The target is a large polyvalent protein-associated domain-containing protein from Bacillota.

Target sequence: MSPDELISIPEEPSRLLHYIGTDEWARPVYQDQYGKLWKDVELGDFEIPHLHSAVGNEFDGEPDMPIRKPFRILTDKPKNPYEFQYMMLSRLQSDCEYYLNYGNRCTGHLYYHNESKQIAAMKKLWNEFPDDGKPEWLTWKQILEYEKAMCSDTK

Starting minibinder sequence: SSEFFAKLASDENMKKLIAKVQKRNPNQSDKRIKKLGKDAQPLINKMIKQGFSDEDILMLLRDKAKKNPERRAFVEFLEKAYEEAQ

All structures and outcomes here come from computational prediction, and none was measured in a laboratory.

## Trial 1: E55Y/L58Y/V75F

Binder Glu55, in helix 4, forms a backbone hydrogen bond with target Tyr111, which binder Leu58 only grazes. Val75, in helix 5, lies just within reach of target Trp25. With all three made aromatic, the design is predicted to bind worse, and the starting sequence remains the running best. The variant has no reliable placement on the target. The larger rings may crowd the interface or the binder's own helices, but their effects cannot be separated.

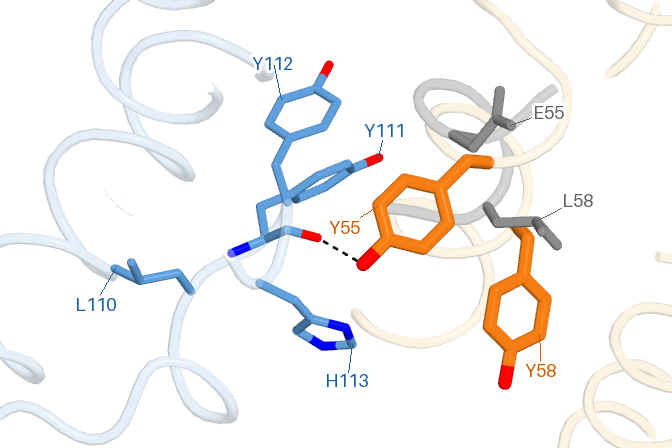
E55Y and L58Y near target Leu110, Tyr111, Tyr112 and His113, with old side chains in gray, new ones in orange and target residues in blue. These views use one predicted model apiece and draw its polar contacts as dashes; the description keeps to bonds found in a majority of the models.

## Trial 2: L43R

Binder Leu43, in helix 3, nestles against Trp25, Phe84 and the target's own Leu43. The predicted effect of arginine here is strongly negative, and leucine stays. No dependable bound arrangement emerges. Burying a charge among these nonpolar side chains probably costs more in lost hydration than the site can repay.

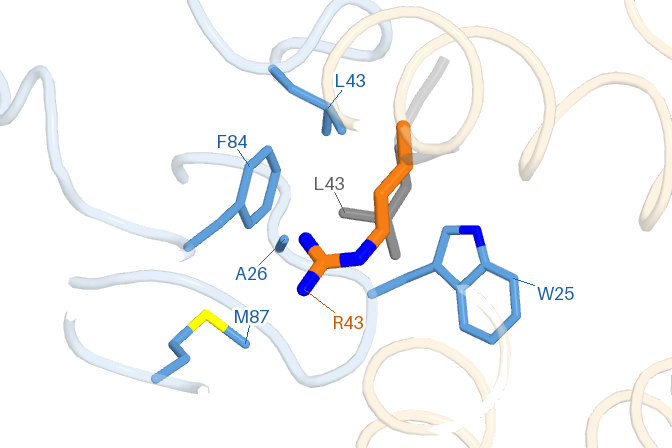
L43R with target Trp25, Ala26, Leu43, Phe84 and Met87.

## Trial 3: K46G

Binder Lys46, in helix 3, rests against target Leu43 and Phe84, hydrogen-bonds to the backbone of that leucine and forms a salt bridge with target Asp45. Glycine is disfavored by the calculation and is not kept. Only a faint contact with Phe84 survives at this position. Lysine seems to serve through both its hydrocarbon stem and its charged tip, whereas glycine has neither and also tends to destabilize helices.

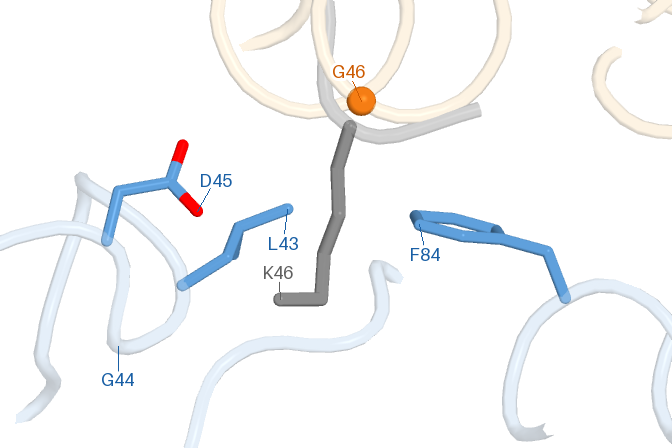
K46G with target Leu43, Gly44, Asp45 and Phe84.

## Trial 4: P42Y

Binder Pro42, also in helix 3, lies against target Glu42. The tyrosine variant is a poorer predicted binder, so proline remains. Yet Tyr42 spreads across target Val41, Glu42 and Leu43 and hydrogen-bonds to Glu42. These gains do not explain the result, and they show that a larger contact surface need not improve a design.

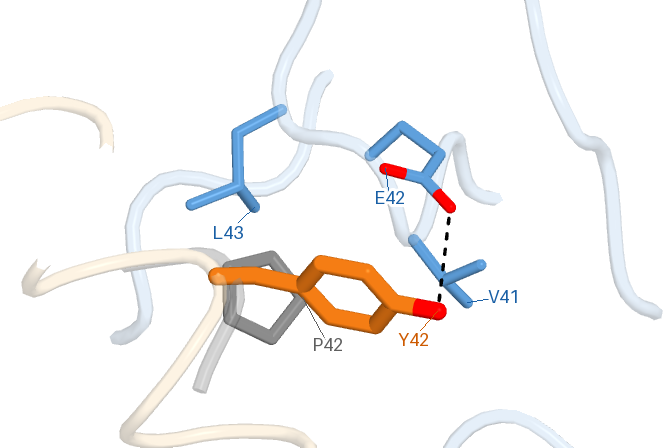
P42Y with target Val41, Glu42 and Leu43.

## Trial 5: D39E/F52Y/L58K

Binder Asp39, in helix 3, makes a backbone hydrogen bond with target Trp25 and a salt bridge with Arg27, close to the like charge of Glu62. Binder Phe52, in a loop, covers target Phe84, Gln85 and Met88, while Leu58 skims Tyr111. The combination is predicted to bind worse and is set aside.

Glu39 loses the salt bridge but remains near Glu62. Tyr52 adds a hydrogen bond to Gln85, and Lys58 stays peripheral. The longer acid may be poorly placed to pair with Arg27, although this trial cannot single it out.

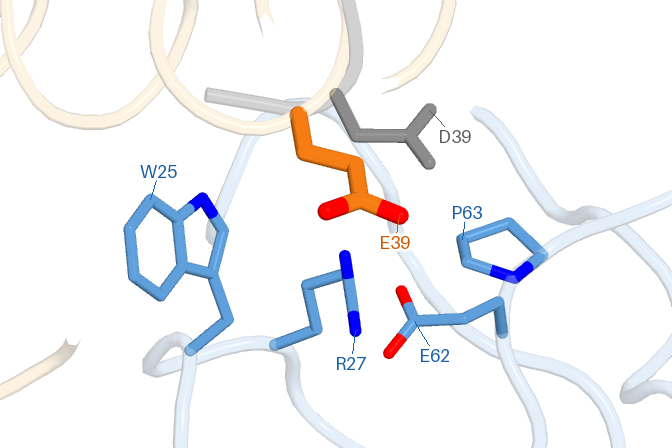
D39E with target Trp25, Arg27, Glu62 and Pro63.

## Trial 6: M47W/F52L/L60V

Binder Met47, Phe52 and Leu60 all meet target Phe84. Phe52 also reaches Gln85 and Met88, and Leu60 reaches Met87 and Met88. The calculation heavily disfavors the new trio, leaving the running best unchanged. The binder can no longer be placed with confidence. All three replacements are hydrophobic, so enlarging one side chain while shrinking two plausibly spoils the fit around Phe84.

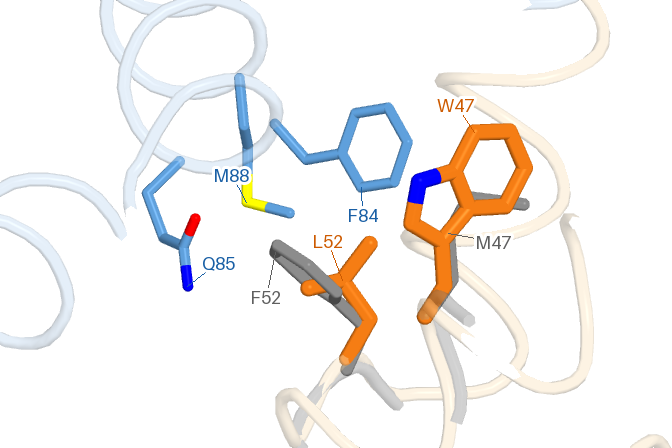
F52L and M47W with target Phe84, Gln85 and Met88, with the variant laid onto the earlier design's pose.

## Trial 7: A40S/D56A/L60V

Binder Ala40, in helix 3, touches target Trp25. In helix 4, Asp56 lies against target Met88 and hydrogen-bonds to Tyr112, while Leu60 contacts Phe84, Met87 and Met88. The predicted effect is negative, and none of the substitutions is retained.

Ser40 still touches Trp25, but Ala56 cannot make the hydrogen bond and the shorter Val60 no longer reaches Met88. Binder Leu61 also loses contact with Trp25. Looser packing along helix 4 is a likely cause, with no single substitution isolated.

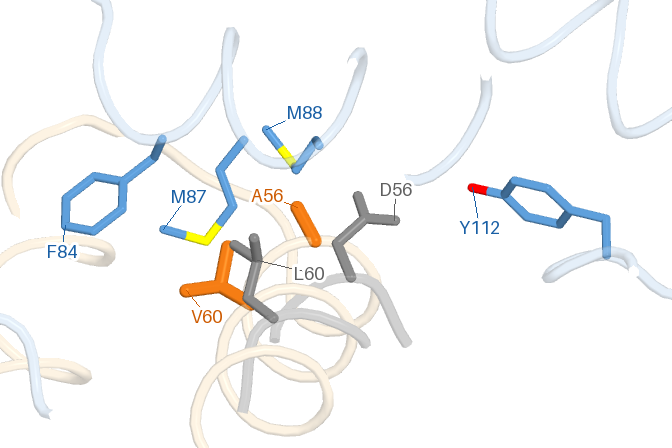
L60V and D56A with target Phe84, Met87, Met88 and Tyr112.

## Trial 8: F52Y

Here the only change is a hydroxyl on binder Phe52, the ring that covers target Phe84, Gln85 and Met88. This variant is predicted to bind worse and is not adopted. Tyr52 preserves those contacts and adds a hydrogen bond to the Gln85 backbone, while binder Lys64 loses touch with Phe84. The contacts offer no clear explanation, though the new bond may not repay the removal of water from the hydroxyl.

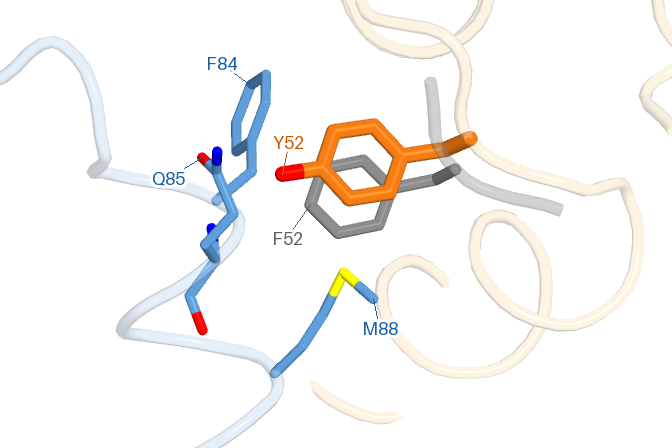
F52Y with target Phe84, Gln85 and Met88.

## Trial 9: A40M

Binder Ala40 presents only a methyl group to target Trp25. With methionine, predicted binding is essentially unchanged, and the running best keeps alanine. Met40 touches the same tryptophan and finds no further partner. Elsewhere, binder Lys64, Ala65 and Lys67 lose contact with target Phe84, Trp25 and Glu24, respectively. The position appears to tolerate a longer, flexible side chain without rewarding it.

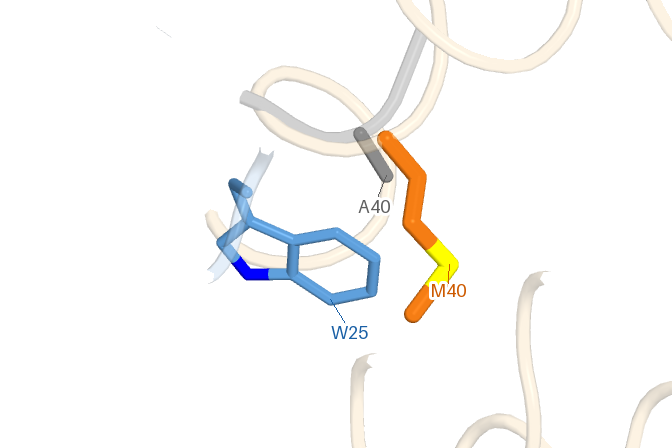
A40M with target Trp25.

## Trial 10: N68Y

Binder Asn68, in the loop after helix 4, makes only glancing contact with target Glu62. Tyrosine gives a poorer predicted binder and is dropped. Its ring settles against target Glu24, while binder Lys64, Ala65 and Lys67 lose the same contacts as in trial 9. Because those losses were tolerated there, they hardly account for this result. A bulky ring may simply suit this loop and its acidic neighbors less well than asparagine.

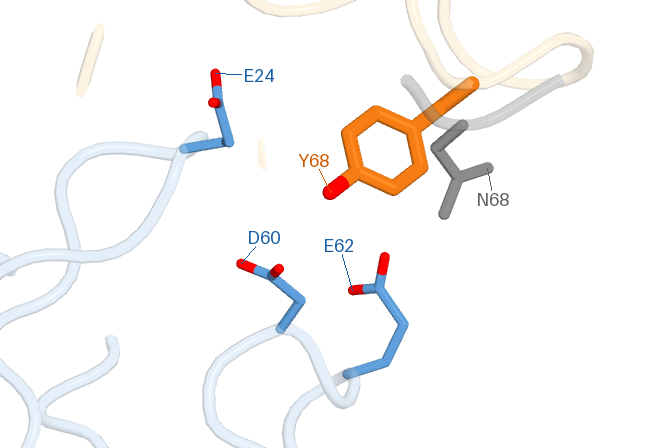
N68Y with target Glu24, Asp60 and Glu62.

## Trial 11: M59F

Binder Met59, in helix 4, sits among target Met88, Arg91, Leu92 and Tyr111 and makes a backbone hydrogen bond with Tyr111. Phenylalanine is favored by the calculation, and this variant becomes the running best.

Phe59 contacts the same residues, although the backbone hydrogen bonds from positions 55 and 59 to Tyr111 disappear. A broad, rigid ring probably fills this site better than flexible methionine and suits the aromatic and arginine side chains lining it. Binder Arg62 also no longer lies near target Arg91, which may ease repulsion.

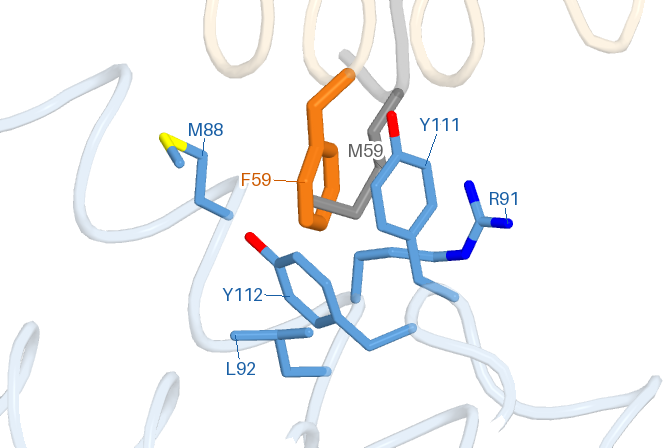
M59F with target Met88, Arg91, Leu92, Tyr111 and Tyr112.

## Trial 12: P42H/F52Q/F59I

Binder Pro42 touches target Glu42, Phe52 covers Phe84, Gln85 and Met88, and the new Phe59 occupies the site between Met88 and Tyr111. The triple variant is predicted to bind far worse, so the M59F design stands. No trustworthy complex is obtained. Removing both phenylalanine rings from the surface around Met88 is a plausible cause, but histidine at position 42 may also contribute.

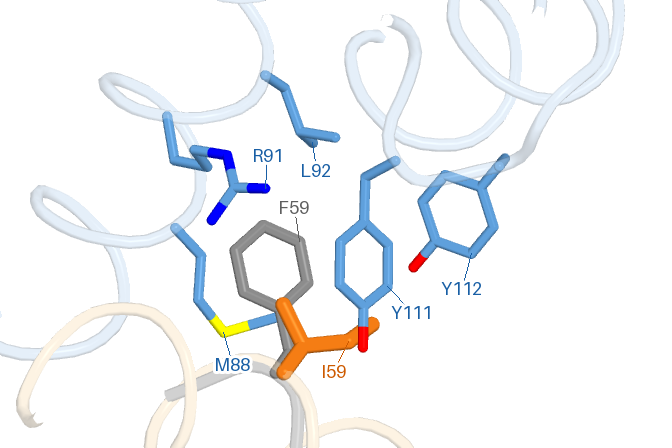
F59I with target Met88, Arg91, Leu92, Tyr111 and Tyr112, with the variant laid onto the earlier design's pose.

## Trial 13: F52Y/R62K/R71K

In the running best, binder Phe52 still covers target Phe84, Gln85 and Met88, and Arg62 has no consistent partner. Arg71, in helix 5, leans on target Trp25 and pairs with Glu62, near the like charge of Arg27. The predicted effect is positive, and all three substitutions are carried forward.

Lys71 stays by Trp25 and Arg27 but forms its salt bridge with Glu24, while binder Arg32 now pairs with target Glu62. Tyr52 contacts only Phe84, and Lys62 remains unengaged. Binder Glu55 and Asp56 gain backbone hydrogen bonds with Tyr111. The rearranged charge pairs may help, but no substitution can be credited individually, and F52Y alone was disfavored in the starting design.

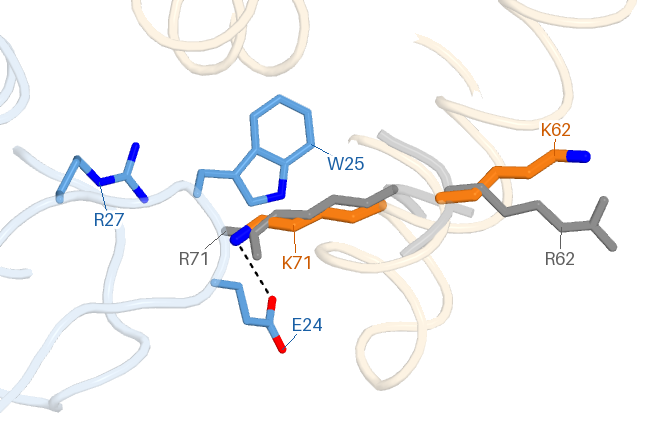
R71K and R62K with target Glu24, Trp25 and Arg27, with the old binder laid onto the new pose.

## Trial 14: M47L

Binder Met47, in helix 3, rests on target Phe84. The leucine variant is a better predicted binder and takes over as the running best. Leu47 keeps the same partner, while binder Asp39 gains contact with Trp25 and a backbone hydrogen bond with Arg27. Leucine is less flexible than methionine and is well suited to helices, so it may seat helix 3 more snugly.

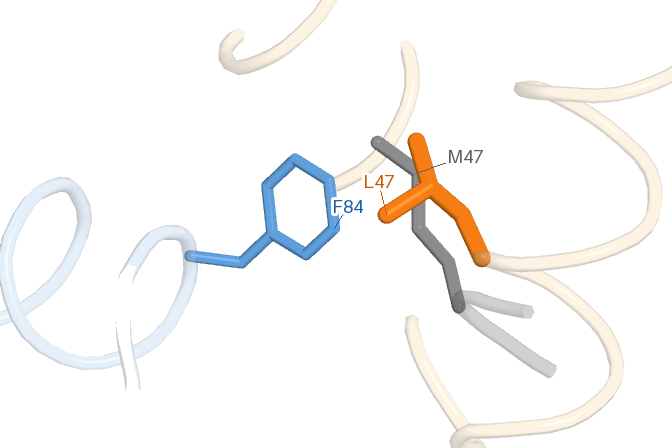
M47L with target Phe84.

## Trial 15: L47Q

Binder Leu47, lying against target Phe84, is replaced by a polar residue of similar size. Glutamine is strongly disfavored by the calculation, and leucine is retained. The variant finds no convincing position on the target. An amide facing this ring probably lacks hydrogen-bonding partners, consistent with the better predictions for methionine and leucine.

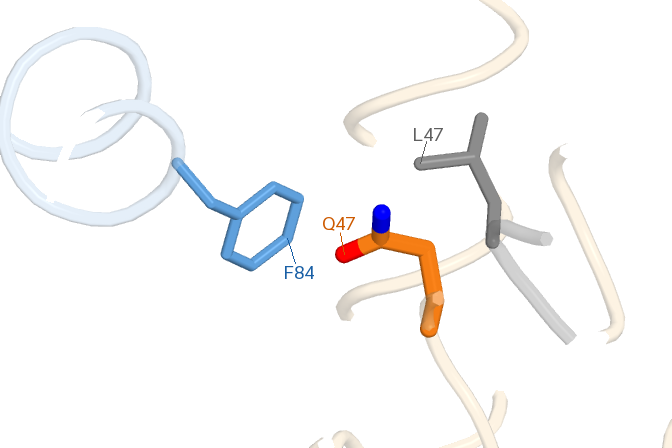
L47Q with target Phe84.

## The final design and the target's preferences

The best design overall comes from trial 14 and carries M47L/F52Y/M59F/R62K/R71K. It is predicted to bind far better than the starting design, with a confidently modelled interface.

Final sequence: SSEFFAKLASDENMKKLIAKVQKRNPNQSDKRIKKLGKDAQPLINKLIKQGYSDEDILFLLKDKAKKNPEKRAFVEFLEKAYEEAQ

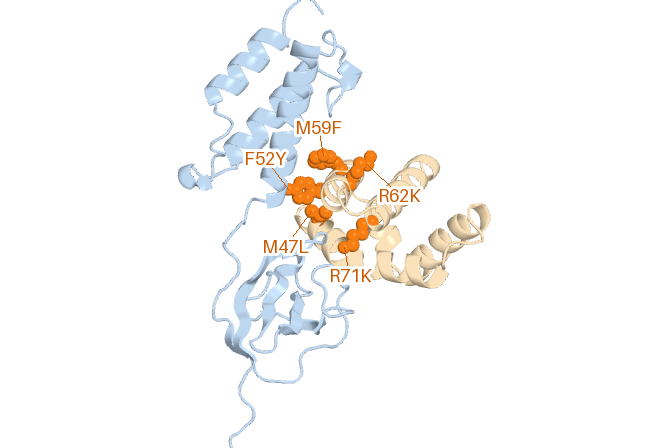
The final complex, with the target in pale blue, the binder in pale orange and the side chains that differ from the start as orange spheres.

The predictions favor a closely fitted nonpolar center over target Trp25, Phe84, Met87 and Met88. Single substitutions support leucine at binder positions 43 and 47, and phenylalanine at 59, facing target Met88, Arg91 and Tyr111. Combined substitutions suggest, less firmly, keeping leucine at 60 and an aromatic ring at 52.

Around this center, the calculations favor binder Lys46, which combines packing with a salt bridge to target Asp45. The final model also pairs binder Arg32 with target Glu62, Asp39 with Arg27, Lys64 with Glu83 and Lys71 with Glu24, although these pairs are not tested individually.

The predictions argue most strongly against arginine at binder position 43 and glutamine at 47, both in the nonpolar center. They also disfavor glycine at 46 and tyrosine at the peripheral positions 42 and 68, even where it adds contacts.